Target, a nuclear transport factor 2 family protein from a Gemmatimonadota bacterium: MPNPTTQMTALCRSTALLALLAGNASAQQAAVPTPEVVVQRFVDAANARDANAMALLVAPDAVFERFPGGQIIAQGRDSIRARYARSLPPMPPGWRITVQPRIVEGNLVIDQEHFTGGPPERTQATWMYLVQGGLIRRAWVLDGKAP

Starting design, an 86-residue helical minibinder: SFSEKTKELAEQVKDIVDRFENEDLSEEEEIELARKAFNARLELYKLIKNPEVSEEDREKLEELYEEVKESMKKNMPDVEEEFFDN

Here is the predicted structure of the unmutated complex.
Amino acid sequence: MPNPTTQMTALCRSTALLALLAGNASAQQAAVPTPEVVVQRFVDAANARDANAMALLVAPDAVFERFPGGQIIAQGRDSIRARYARSLPPMPPGWRITVQPRIVEGNLVIDQEHFTGGPPERTQATWMYLVQGGLIRRAWVLDGKAP
Amino acid sequence: SFSEKTKELAEQVKDIVDRFENEDLSEEEEIELARKAFNARLELYKLIKNPEVSEEDREKLEELYEEVKESMKKNMPDVEEEFFDN
Repeated sequence: MPNPTTQMTALCRSTALLALLAGNASAQQAAVPTPEVVVQRFVDAANARDANAMALLVAPDAVFERFPGGQIIAQGRDSIRARYARSLPPMPPGWRITVQPRIVEGNLVIDQEHFTGGPPERTQATWMYLVQGGLIRRAWVLDGKAP
Repeated sequence: SFSEKTKELAEQVKDIVDRFENEDLSEEEEIELARKAFNARLELYKLIKNPEVSEEDREKLEELYEEVKESMKKNMPDVEEEFFDN
């Protein structure tokens, strides 16, 4: 069994030089986040009204669509950025998304999103996210009332 | 008074609806007008649910609510479909 402690010990022994190298950043930045972490960051960015941060969490060719009807909501990172840059700033200051439950099945994350602090027409939505390589590649809002 | 609040909201809704219909709005201006529209809808909803509001005022408030909602559906349907249209 390879011993990751040996590599960490060697990195720690270089600590006197690492003040110059800012040695903690590279190991943290190299890790690919799990699908549920990526999706949580996407939700957090939406709560911050930060469409640019949301765009960085999706693949350049990501597709957001309705399921099962298949209507395209947004196609491509730039379209997804533009859609949220338009839709999030108008939300009242107290508007927030929370998630309960979250179901993780490999690269799929299914979230029931709850909306509070806004007008009452919609208080929840269910989204499924396909996450590959640390980025959302596909997302579907589940619409059981679609014609 | 609730009648005065109703009149104030009627003026706000008229301004919102008229600006969406008649002005050549930049994207930034559309977003700010949408913010005013959602704030108005939230205030209208609170008054509609307040039992101290008269039936006459409630009927007008409900009419105003639907008017601003329909204006948003017409002018910014992507925003309505994302967060508010079931």

The site comprises a target helix bearing Arg83 and Arg86, a proline-rich loop from Pro89 to Pro93, another loop from Gly117 to Arg122, and the strand residues Arg66 and Ile73. Structures and effects on binding are all computed, so they are plausible estimates and not measurements. Each step modifies the template, the best design so far, initially the starting design.

Step 1 makes N39M+L42I in binder helix 2, where Asn39 grazes target Pro92 and Pro93, and Leu42 rests against target Pro92 and Gly118. The predicted loss is large. No reliable pose emerges; branching near the backbone may fit poorly at position 42, but either substitution could be responsible.

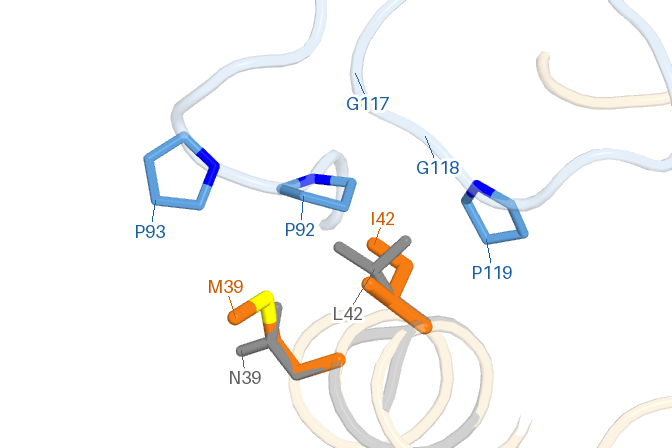
N39M+L42I overlaid on the template's pose near target Pro92, Pro93 and Gly118, with old side chains gray, new ones orange and target residues blue. The close-ups each come from a single predicted structure, whose polar contacts are dashed; the description keeps to bonds found in a majority of the models.

Step 2, F84H, replaces a helix 4 ring lying against target Met91 and Pro119. The variant is far inferior by the score. Its placement is uncertain, perhaps because a polar imidazole is a poor substitute for phenyl on this nonpolar patch.

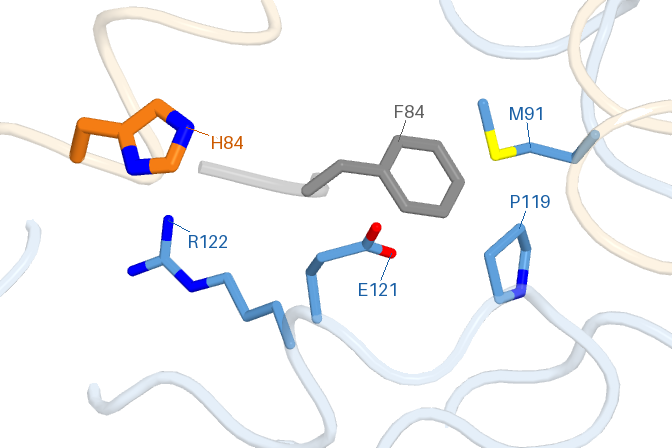
F84H on the template's pose, with target Met91 and Pro119.

In step 3, R35M changes a helix 2 arginine that hydrogen-bonds to the backbone of target Pro89 and leans on Pro90. The predicted effect is strongly negative. The binder sits differently, with Met35 against target Phe67, Met128, Trp140 and Leu142. Methionine cannot donate that hydrogen bond, which probably helps fix the original orientation.

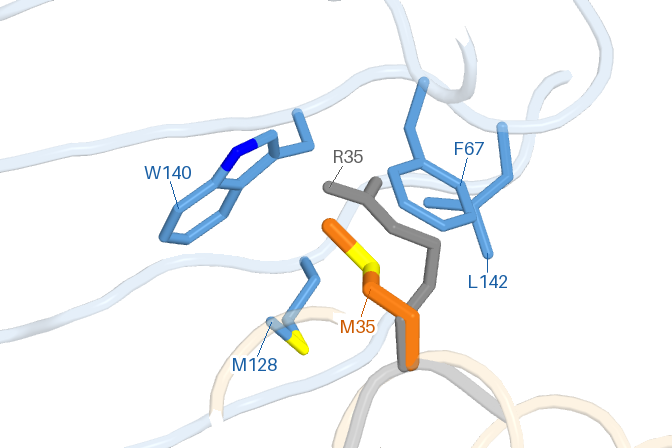
R35M with target Phe67, Met128, Trp140 and Leu142, the old binder overlaid on the new pose.

Step 4 introduces M76R at a binder loop position that only brushes target Arg86. A large predicted loss follows. The complex is left poorly defined, possibly through repulsion between the two arginines.

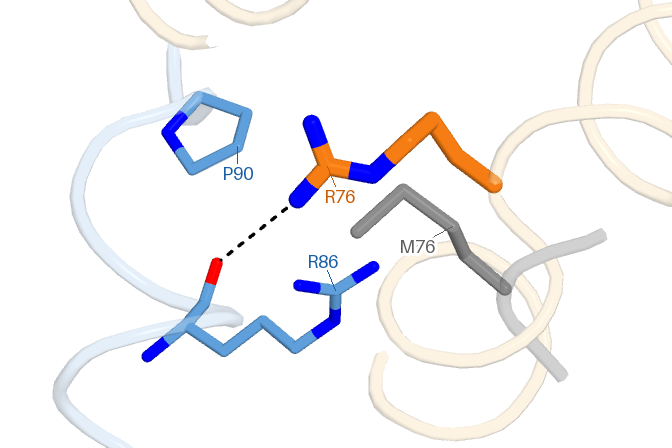
M76R beside target Arg86 and Pro90.

Step 5 combines A34L+Y65K. Binder Ala34 sits against target Pro90, while Tyr65 in helix 3 contacts and hydrogen-bonds to target Glu121. By the score, the pair is far inferior, and it has no dependable pose. Leucine may crowd the proline, or lysine may fail to replace the tyrosine's ring and hydroxyl.

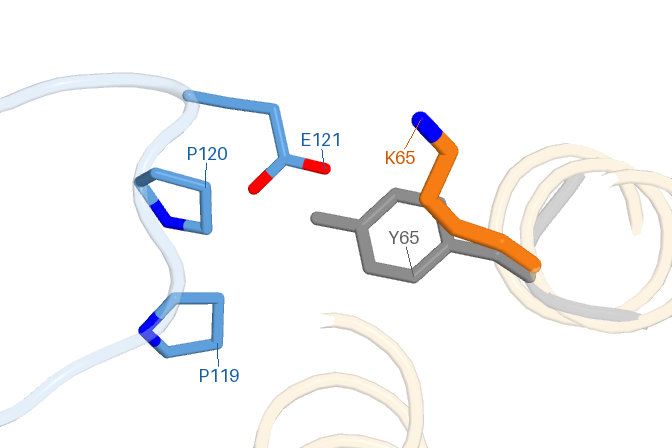
Y65K on the template's pose, with target Pro119, Pro120 and Glu121.

Step 6, V79L, lengthens a helix 4 side chain nestled against target Arg86 and Ser87. The predicted effect is strongly negative. The binder can no longer be placed with confidence, suggesting little room for the extra carbon.

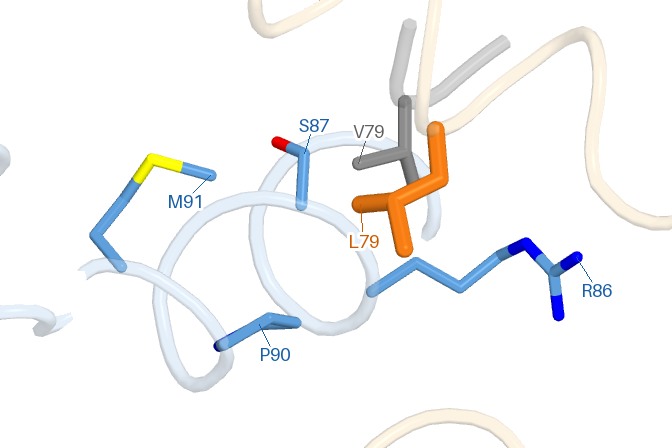
V79L on the template's pose, with target Arg86, Ser87 and Pro90.

Step 7 makes E27Y+K69F. Binder Glu27 lies just within reach of target Arg86, and binder Lys69 forms a salt bridge with target Glu121. The result is a large predicted loss, without a settled pose. Removing the bridge is a plausible cause, though the substitution at 27 could also matter.

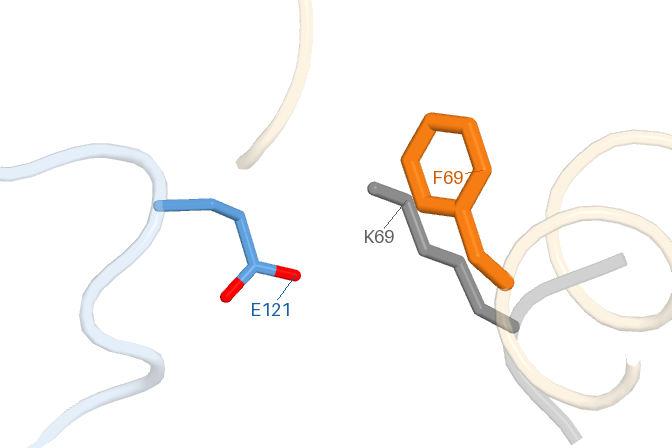
K69F next to target Glu121.

In step 8, E81K reverses the charge of a helix 4 residue whose backbone hydrogen-bonds to target Arg122. This is far inferior by the score. No convincing complex forms. Lysine could keep a backbone bond, so repulsion from nearby target Arg66 and Arg83 seems the likelier cause.

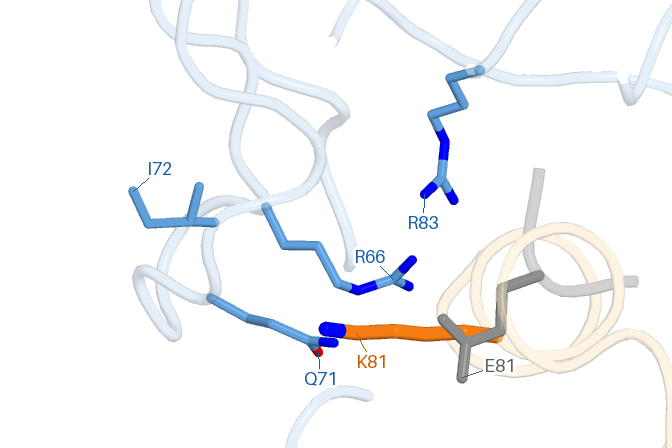
E81K on the template's pose, with target Arg66 and Arg83.

Step 9, D78L, replaces a helix 4 aspartate that pairs with target Arg86 and makes a backbone hydrogen bond to target Arg83. The predicted loss is large, and the pose is unresolved. Leucine presumably leaves this basic patch short of a countercharge.

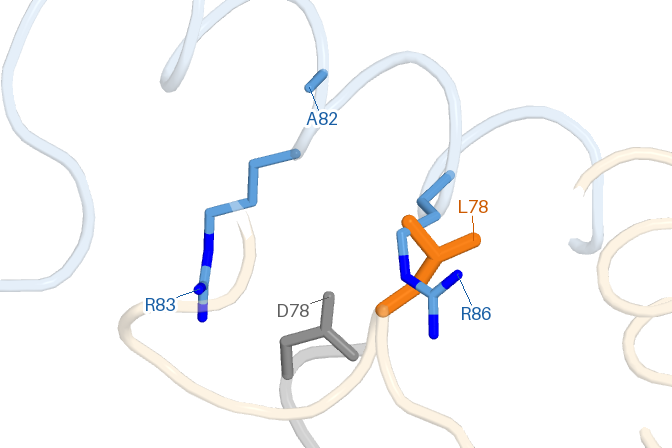
D78L on the template's pose, with target Arg83 and Arg86.

Step 10, E27Q, neutralizes the helix 2 glutamate at the fringe of target Arg86. The predicted effect is strongly negative, with no trustworthy placement. Longer-range attraction may contribute, but so marginal a contact does not explain the size of the loss.

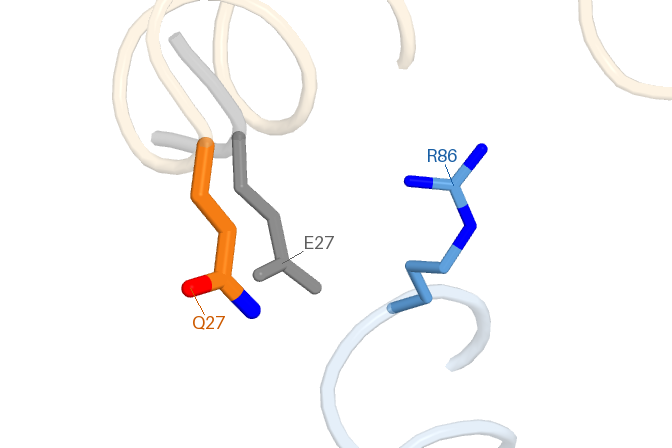
E27Q on the template's pose, with target Arg86.

Step 11 joins Y45H+F84T. Binder Tyr45 lies on target Pro120, and binder Phe84 on target Met91 and Pro119. The variant is superior by the score and becomes the template. His45 keeps the Pro120 contact, while Thr84 retains only Pro119. Binder Glu27 now bridges to target Arg86, binder Phe38 and Tyr65 reach target Pro119 and Pro120 respectively, and binder Asn86 releases target Glu121 and Arg122. Threonine, smaller than phenylalanine or histidine, may let that target loop settle closer, but neither substitution can be credited alone.

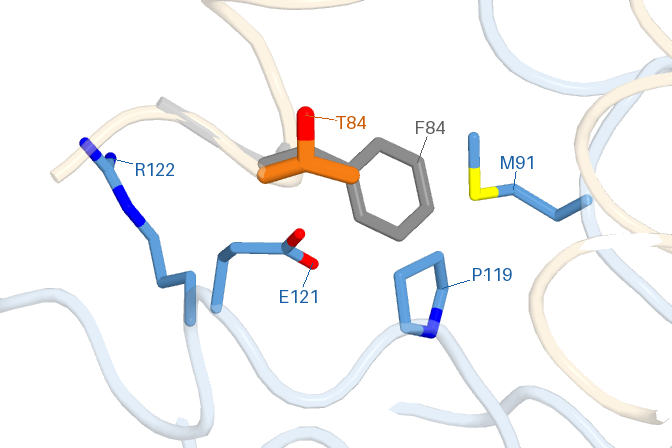
F84T with target Met91, Pro119, Glu121 and Arg122.

Step 12, D85G, removes a side chain from the binder's tail that now only skims target Arg122. It brings a predicted gain and joins Y45H+F84T in the template. Gly85 lightly touches target Arg66 and Arg122. Binder Glu81 gains a salt bridge to target Arg83, and binder Leu42 and Phe83 meet target Gly118 and Pro92 respectively. The recent contacts of binder Glu27 and Phe38 disappear, as does a hydrogen bond from binder Glu82 to target Tyr84. A more flexible tail may allow helix 4 to reseat.

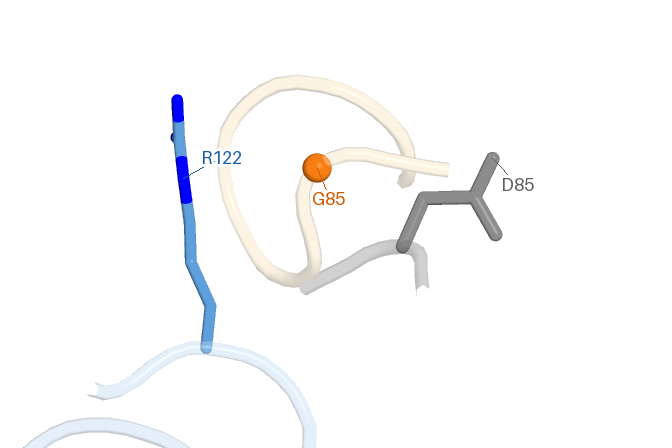
D85G near target Arg122.

Step 13 makes V53T+K60E, in a binder loop and helix 3, neither position in steady contact with the target. The predicted effect is negative. Both remain off the interface, yet binder Leu42 loses target Gly118. Direct contacts offer no explanation.

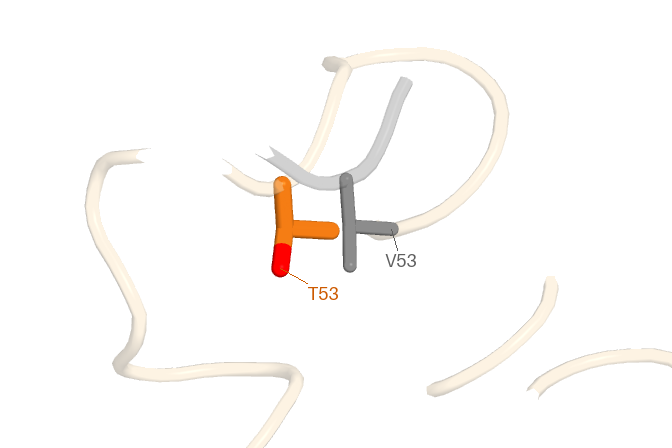
V53T, with no target residue near enough to draw.

Step 14 pairs D15E+H45E. Binder Asp15 lies off the interface in helix 1, and His45 rests on target Pro120. The variant is inferior by the score. Glu45 still meets Pro120, but binder Glu82 switches its salt bridge from target Arg83 to Arg122, and binder Lys69 packs less closely with target Glu121. A ring may suit the proline better than a carboxylate, although D15E is not ruled out.

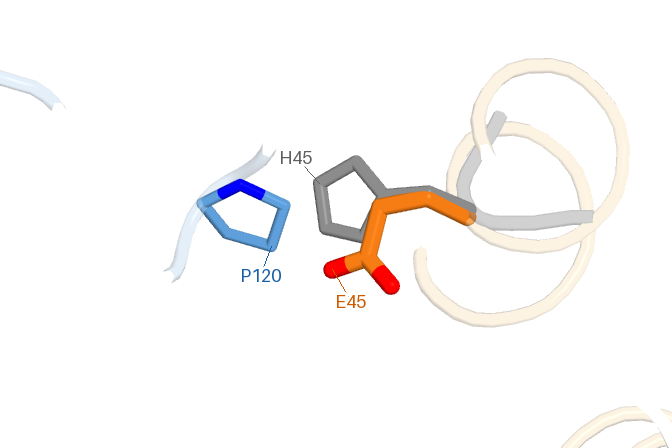
H45E against target Pro120.

Step 15 makes E81D+T84F. In the template, binder Glu81 bridges target Arg66 and Arg83, and Thr84 touches target Glu121. The predicted loss is large. Asp81 keeps both bridges, and Phe84 contacts target Pro119 and Glu121, but binder Phe38, Arg41 and Leu42 lose their respective links to target Pro92, Glu121 and Gly118. The restored ring may shift the loops against helix 2, or the shorter acid may pull the binder askew.

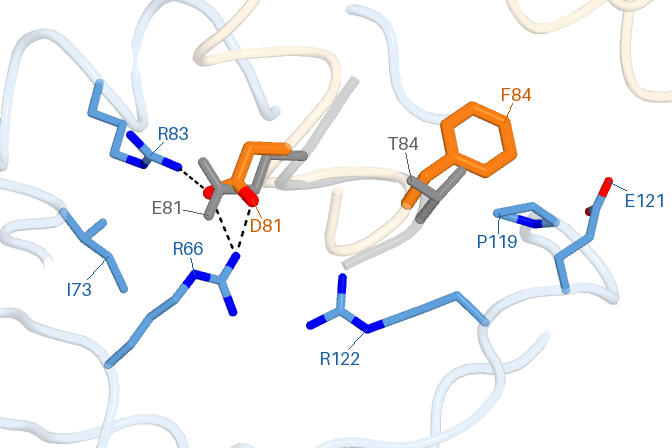
E81D+T84F with target Arg66, Arg83, Pro119 and Glu121.

In step 16, F38Y+D78N alters a ring covering target Pro90 and Pro92 and an acid paired with target Arg86. The predicted effect is strongly negative. Tyr38 keeps both prolines, whereas Asn78 merely grazes target Arg83, and binder Glu27 picks up a bridge to Arg86. Together with D78L, this points to the missing charge at 78, though the added hydroxyl may contribute.

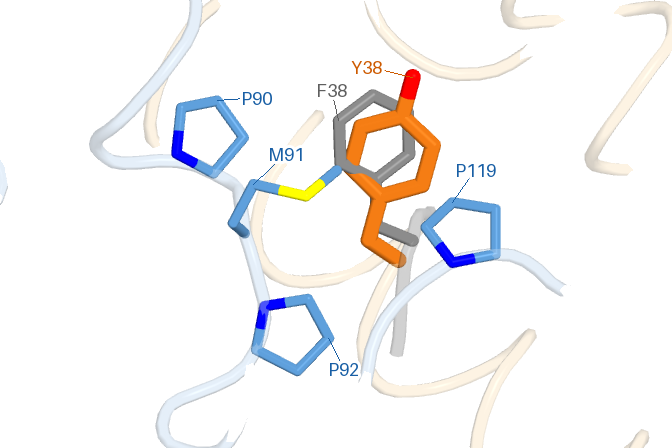
F38Y with target Pro90, Met91, Pro92 and Pro119.

Step 17 makes N39Y+E82R. Binder Asn39 skirts target Pro92 and Pro93, while Glu82 bridges to target Arg83, touches Ser87 and forms a backbone hydrogen bond with Arg122. By the score, the result is far inferior. Tyr39 finds no lasting contact. Arg82 keeps the backbone bond and reaches target Tyr84, Ser87, Met91 and Trp95, but brings its charge close to target Arg83 and Arg122. Repulsion probably outweighs the added packing, although N39Y may share the blame.

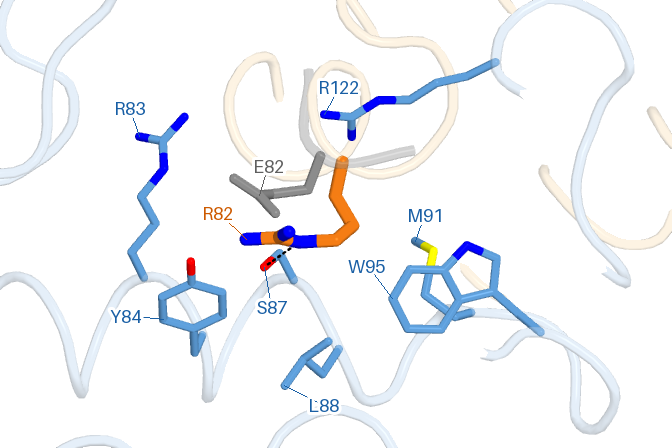
E82R among target Arg83, Tyr84, Ser87, Trp95 and Arg122.

The best design carries Y45H+F84T+D85G, is far superior to the start by the score, and has a confidently predicted interface: SFSEKTKELAEQVKDIVDRFENEDLSEEEEIELARKAFNARLELHKLIKNPEVSEEDREKLEELYEEVKESMKKNMPDVEEEFTGN

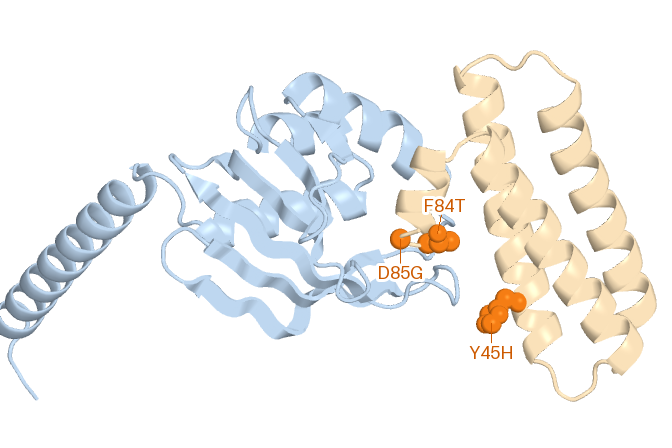
The final complex, with the target pale blue, the binder pale orange and Y45H+F84T+D85G marked by orange spheres.

The predictions favor a binder that meets the target's arginines with acids: Glu30 and Asp78 for target Arg86, Glu81 for target Arg66 and Arg83, and Glu82 for target Arg83. The peripheral binder Glu27 is also worth keeping. Target Pro90 and Pro92 are covered by the binder's nonpolar Ile31, Ala34, Phe38, Leu42 and Phe83, with Arg35 donating a hydrogen bond to that loop's backbone. Target Glu121 takes salt bridges from binder Arg41 and Lys69 and a hydrogen bond from Tyr65. Several of these roles rest on modelled contacts alone.

On the binder, the predictions also favor a compact valine at 79, histidine at 45 together with threonine at 84, and glycine at 85. They argue against positive charge at 76, 81 and probably 82, against neutralizing 27 or 78, and against methionine at 35 or histidine at 84.